The starting design was a 90-residue helical minibinder set against a carrier domain-containing protein from Actinomycetes, possibly a single domain of it.

Target sequence: MNTVEELCTLISSKITWGRGEEPQQLSPDTPLLEQGLLDSLSIMQIVAALDAQAGIVLPDTEIVAANFRSPQALWGVVENIRAGAAL

Starting binder: SIPARRAEGAKVLAEFNKKKEALLAKVRKLSAGEKRANREELLAEHKKVADFLKNFFQKVLASPEKDPELEGIIFYAFLLAMLEFLEAMQ

Every complex described here was modelled, and every binding outcome is a prediction drawn from those models rather than a measurement.

The binder met the target with its second and third helices. On helix 2, Lys54 and Gln58 hydrogen-bonded to the target backbone between Glu34 and Gly36, while Phe57 and Leu61 rested on target Leu33. On helix 3, Glu71 formed a salt bridge with target Arg69, and Phe75 sat among target Ile43, Ile63, Val64 and Ala65. Farther along, binder Phe78, Leu79, Met82 and Leu83 covered the target surface from Asp39 to Met44.

Each step mutated the baseline, meaning the best design up to that point.

## Step 1: Leu86→Ser

Leu86→Ser, near the end of helix 3, weakened predicted binding and was dropped. The leucine had only grazed target Met44, yet the variant could not be placed confidently on the target. So marginal a contact does not readily explain the result.

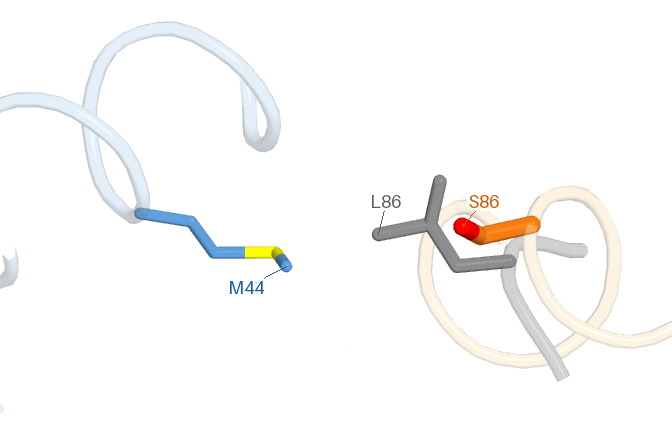
Leu86→Ser beside target Met44, with the old side chain in gray, the new one in orange and the target in blue. These views use one predicted model apiece and draw its polar contacts as dashes; the description keeps to bonds found in a majority of the models.

## Step 2: Glu71→Arg

With Glu71→Arg on helix 3, predicted binding was far weaker, and the baseline stood. The glutamate had paired with target Arg69, and the variant had no reliable pose. Reversing the charge probably replaced an attraction with repulsion between two arginines.

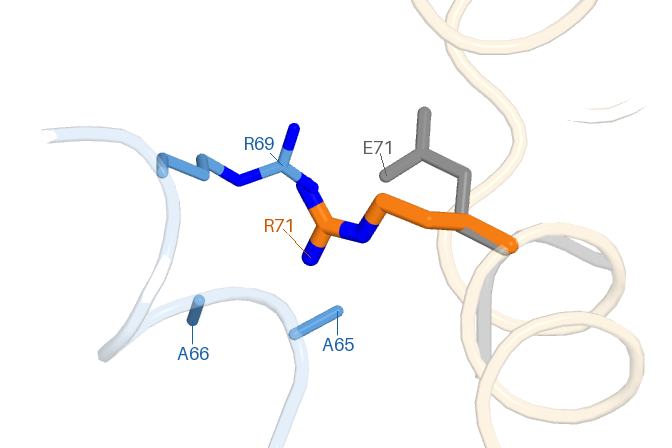
Glu71→Arg laid onto the earlier pose, near target Ala65, Ala66 and Arg69.

## Step 3: Gln58→Gly

Gln58→Gly on helix 2 made predicted binding much weaker and was set aside. Glutamine had hydrogen-bonded to the backbone of target Glu34 and Gln35 and lain against target Gly36. The variant's placement was uncertain. Glycine has no side chain and tends to loosen helices, and either property could have contributed.

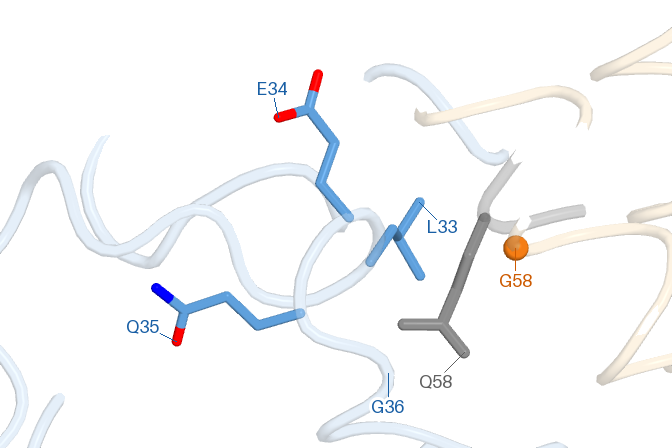
Gln58→Gly with target Leu33, Glu34, Gln35 and Gly36.

## Step 4: Phe75→Leu

Predicted binding fell sharply with Phe75→Leu on helix 3, so phenylalanine stayed. Its ring had occupied the hydrophobic patch of target Ile43, Ile63, Val64 and Ala65, and no dependable pose emerged without it. Leucine is also nonpolar, but its shorter, branched side chain may not have spanned the patch.

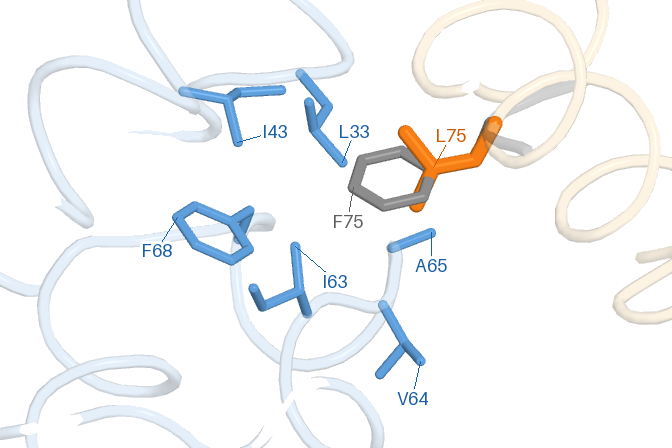
Phe75→Leu laid onto the earlier pose, among target Leu33, Ile43, Ile63, Val64, Ala65 and Phe68.

## Step 5: Phe78→Leu and Leu79→Tyr

Together, Phe78→Leu and Leu79→Tyr on helix 3 gave far stronger predicted binding, and both entered the baseline. Phe78 had lain against target Asp39 and Ser40, whereas Leu78 only brushed that serine. Leu79 had contacted target Ser40 and Ile43, while the larger Tyr79 reached target Ile43, Met44 and Ile63.

Elsewhere, Lys54 gained a hydrogen bond to the backbone of target Leu38, and Phe75 reached target Leu33. Gln58 traded its backbone bond at target Gln35 for one at target Leu33 and left target Gly36, and Ala62 left target Glu34. Moving aromatic bulk from a polar edge onto hydrophobic surface plausibly helped, though neither mutation was tested alone.

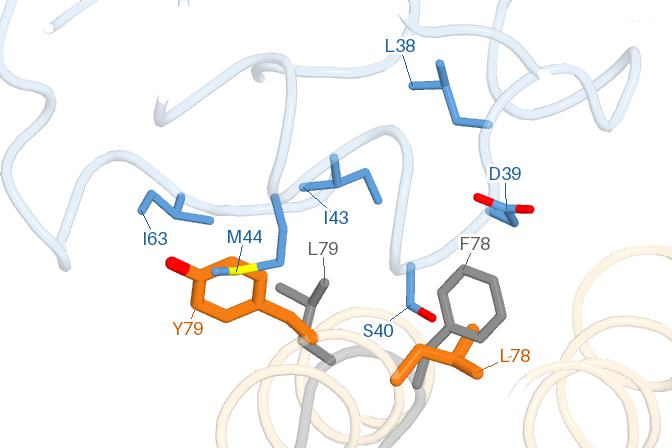
Phe78→Leu and Leu79→Tyr with target Leu38, Asp39, Ser40, Ile43, Met44 and Ile63.

## Step 6: Asn55→Asp

Asn55→Asp on helix 2 left predicted binding about the same and was not kept. Neither residue made a lasting contact with the target, which probably explains why the added charge mattered little.

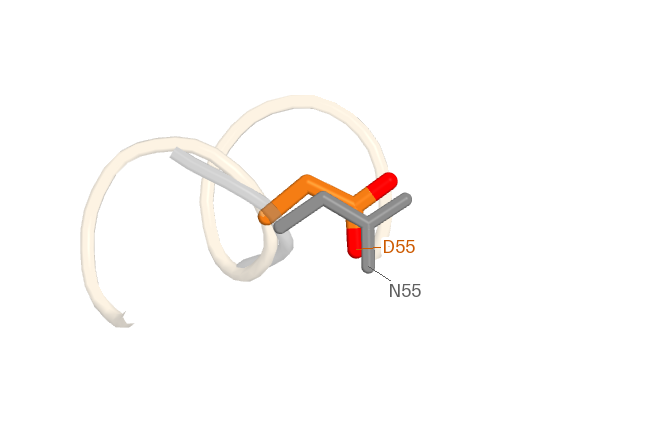
Asn55→Asp, with no target residue close enough to draw.

## Step 7: Lys54→Ser

Weaker predicted binding followed Lys54→Ser on helix 2, and lysine was retained. It had lain on target Gly36 and hydrogen-bonded to the backbone of target Gly36 and Leu38. Serine, apparently too short to reach that loop, held no steady contact. Gln58 also lost its bond to target Glu34.

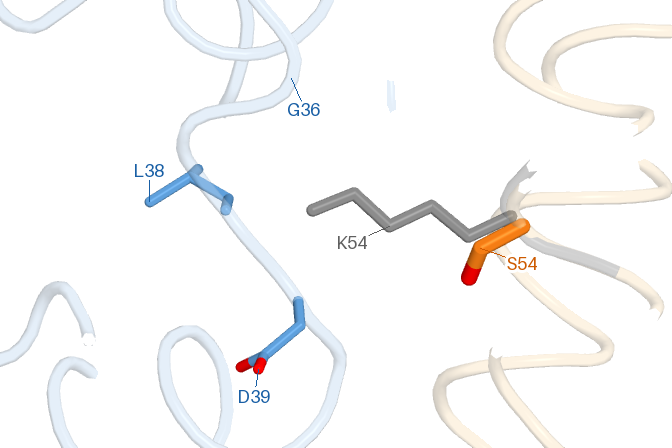
Lys54→Ser facing target Gly36, Leu38 and Asp39.

## Step 8: Lys47→His

Lys47→His on helix 2 weakened predicted binding and was discarded. Both side chains only skimmed target Asp39, and the backbone at binder Leu78 and Tyr79 even gained hydrogen bonds to target Ser40. The contacts do not explain the decline, although a mostly neutral histidine would be less attracted to the aspartate.

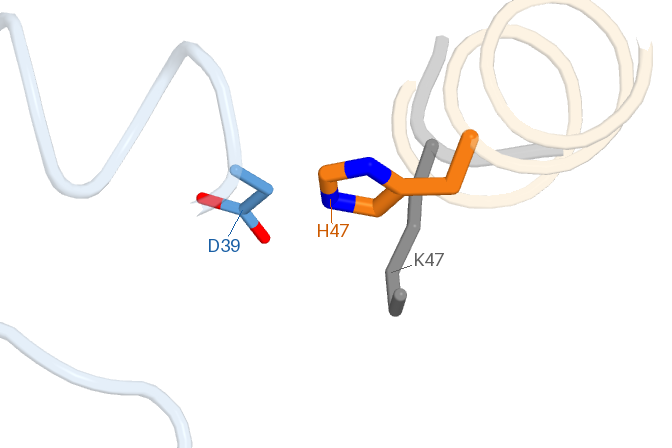
Lys47→His near target Asp39.

## Step 9: Leu86→Ser

On the current baseline, Leu86→Ser strengthened predicted binding and was carried forward. Both leucine and serine lay against target Met44. His46 gained a hydrogen bond to target Ser40 and Lys54 settled against target Asp39, while Leu61 left target Glu34. The benefit may have come from this small reseating. Since the same mutation had hurt in step 1, its effect evidently depended on the residues at binder positions 78 and 79.

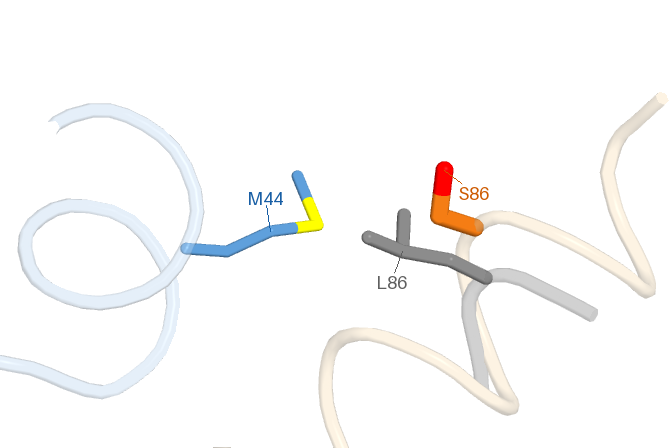
Leu86→Ser next to target Met44.

## Step 10: Gly72→Asn

Predicted binding grew stronger with Gly72→Asn on helix 3, which joined the baseline. Glycine had scarcely reached target Ala65. Asparagine rested on target Val64 and hydrogen-bonded to the backbone of target Ala65 and Ala66, suggesting that a short polar side chain suited this exposed backbone.

Tyr76 also gained contact with target Asp60 and Ile63, and the Leu78 backbone bonded to target Ser40. In exchange, Gln58 lost its bond to target Glu34, and Leu83 eased off target Met44.

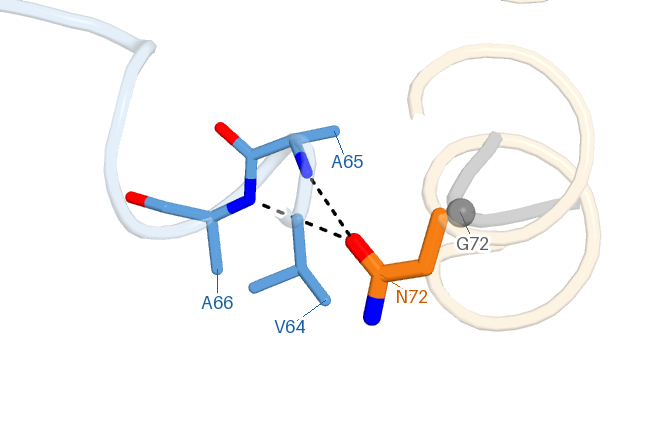
Gly72→Asn with target Val64, Ala65 and Ala66.

## Step 11: Gln58→Arg and Leu83→Arg

Combining Gln58→Arg on helix 2 with Leu83→Arg on helix 3 hardly changed predicted binding, and neither was kept. Position 58 lost its hydrogen bond to the backbone of target Leu33 and merely brushed target Gln35 and Gly36. Position 83 went from grazing target Met44 to a salt bridge with target Asp60. Among other losses, a baseline salt bridge between Lys47 and target Asp39 disappeared, so gains and costs may have cancelled.

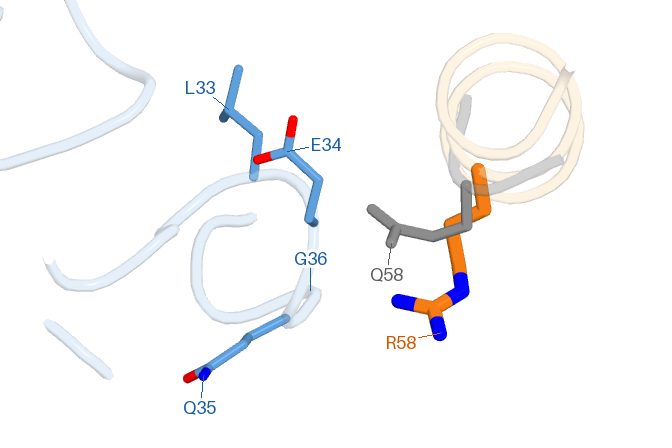
Gln58→Arg with target Leu33, Glu34, Gln35 and Gly36.

## Step 12: Phe57→Ile

Phe57→Ile on helix 2 left predicted binding far weaker and was rejected. The ring had rested on target Leu33, whereas isoleucine made only faint contact with target Ala65. Gln58 and Leu61 gained contacts around target Glu34, but Lys54, Gln58 and Asn72 lost their backbone bonds to target Leu38, Leu33 and Ala66, respectively. The ring probably helped seat the helices so that those bonds could form.

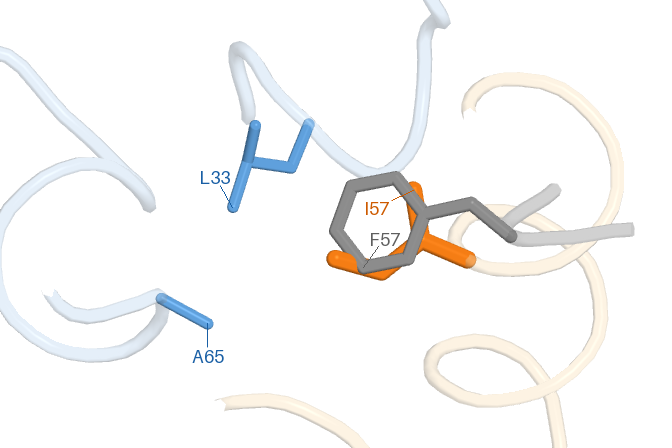
Phe57→Ile with target Leu33 and Ala65.

## Step 13: Phe75→Ser

Much weaker predicted binding came with Phe75→Ser, and the baseline held. By now the ring contacted target Leu33, Ile43, Ile63, Val64, Ala65 and Phe68. The variant could not be positioned with confidence, probably because a small polar serine left this hydrophobic patch unfilled.

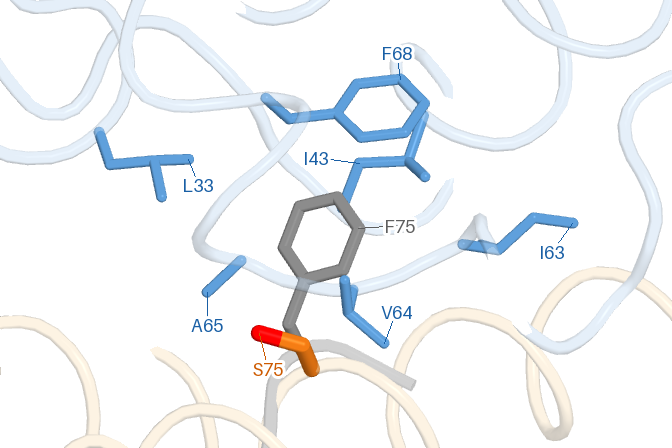
Phe75→Ser laid onto the earlier pose, among target Leu33, Ile43, Ile63, Val64, Ala65 and Phe68.

## Step 14: Gln58→Glu and Glu71→Pro

Gln58→Glu with Glu71→Pro left predicted binding roughly level, and the pair was not adopted. Glu58 lacked glutamine's bond to target Leu33 and only skimmed target Gly36. Pro71 replaced the salt bridge with light contact at target Ala65 and Arg69. Phe57 gained contact with target Ala65, while Lys54 loosened at target Gly36 and Leu38. The salt bridge thus seemed dispensable here, suggesting that step 2 may have suffered mainly from repulsion.

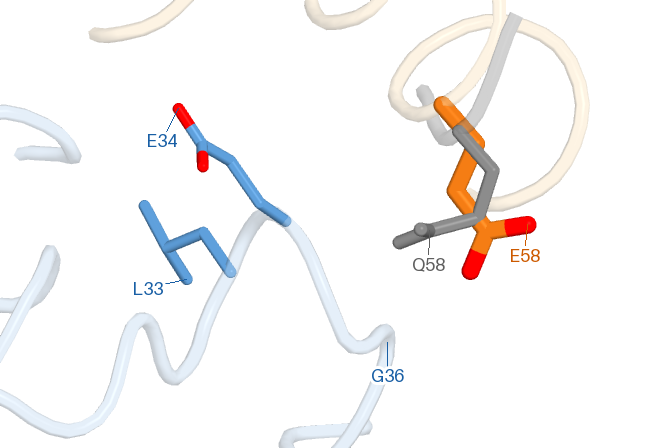
Gln58→Glu with target Leu33, Glu34 and Gly36.

## Step 15: Tyr79→Trp

Predicted binding was weaker with Tyr79→Trp, so tyrosine remained. Both side chains contacted target Ile43, Met44, Val47 and Ile63. However, Lys47 lost its salt bridge to target Asp39, Lys54 drew away from the same residue, and Asn72 left target Val64. The bulkier indole may have fitted locally at the expense of the wider interface.

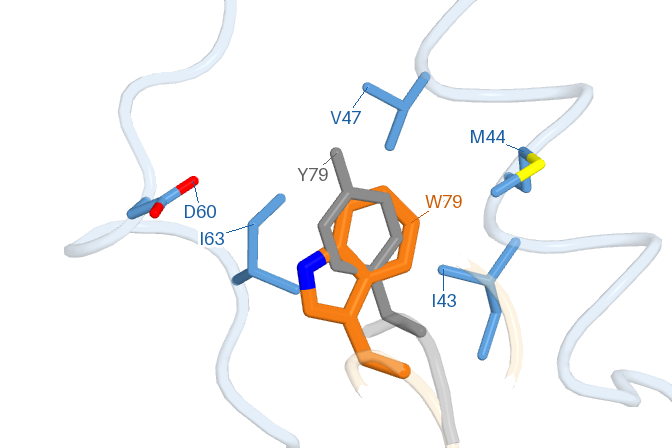
Tyr79→Trp with target Ile43, Met44, Val47, Asp60 and Ile63.

## Step 16: Phe75→Met and Ser86→Asp

Phe75→Met and Ser86→Asp together made no clear difference to predicted binding and were not retained. Methionine kept all the ring's partners except target Ala65. Asp86 lay against target Met44, which serine had by now only grazed, and Leu83 regained contact there. Hydrogen bonds from Asn72 to target Ala66 and from the Leu78 backbone to target Ser40 were lost. Long, flexible methionine may have filled the patch better than leucine or serine, though Asp86 could have masked a cost.

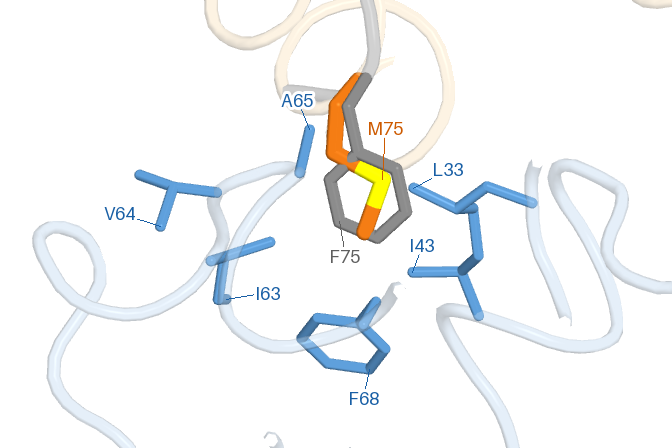
Phe75→Met among target Leu33, Ile43, Ile63, Val64, Ala65 and Phe68.

## Step 17: Lys54→Leu and Asn72→Asp

With Lys54→Leu and Asn72→Asp, predicted binding stayed about the same, and the baseline was unchanged. Leu54 gave up the backbone bonds to target Gly36 and Leu38 but still lay against target Asp39, whose salt bridge with Lys47 was lost. Asp72 preserved asparagine's contacts with target Val64, Ala65 and Ala66. Leucine may have offered packing that serine could not in step 7, but the two mutations' effects could not be separated.

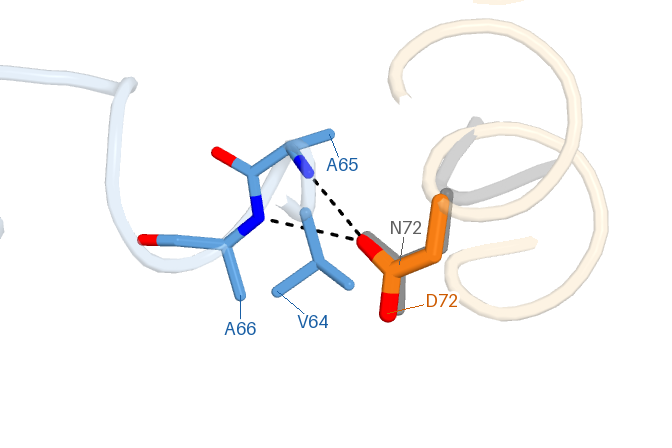
Asn72→Asp with target Val64, Ala65 and Ala66.

## The resulting design

The best design was the baseline set in step 10, carrying Gly72→Asn, Phe78→Leu, Leu79→Tyr and Leu86→Ser. Its predicted binding was far stronger than the starting design's, and its interface was modelled with confidence.

Final binder: SIPARRAEGAKVLAEFNKKKEALLAKVRKLSAGEKRANREELLAEHKKVADFLKNFFQKVLASPEKDPELENIIFYALYLAMLEFSEAMQ

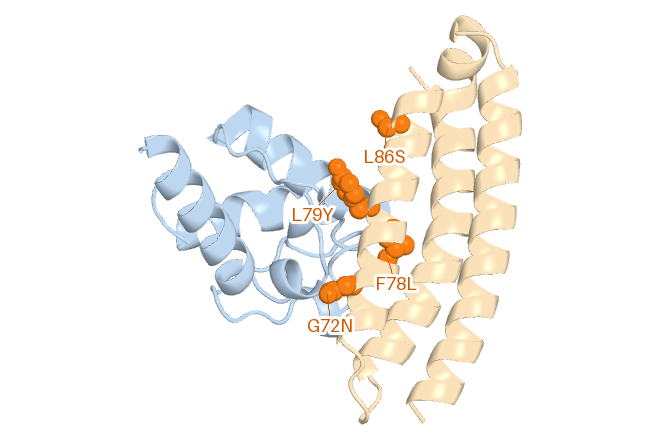
The final complex, with the target in pale blue, the binder in pale orange and side chains that differ from the start as orange spheres.

Against this target, the predictions favor a hydrophobic core of binder Phe57 on target Leu33, Phe75 in the patch around target Ile43 and Ile63, and Tyr79 reaching target Met44 and Val47, accompanied by the smaller Leu78. Methionine may also serve at position 75. Around that core, they favor a short hydrogen-bonding side chain at binder position 72, a long one such as lysine at 54, and lysine at 47 near target Asp39. Serine at 86 is favored only once Leu78 and Tyr79 are present.

The predictions argue against binder substitutions that shrink the core (isoleucine at 57, leucine or serine at 75) or enlarge position 79 to tryptophan. At the rim, they disfavor histidine at 47, serine at 54, glycine at 58, and arginine at 71 facing target Arg69.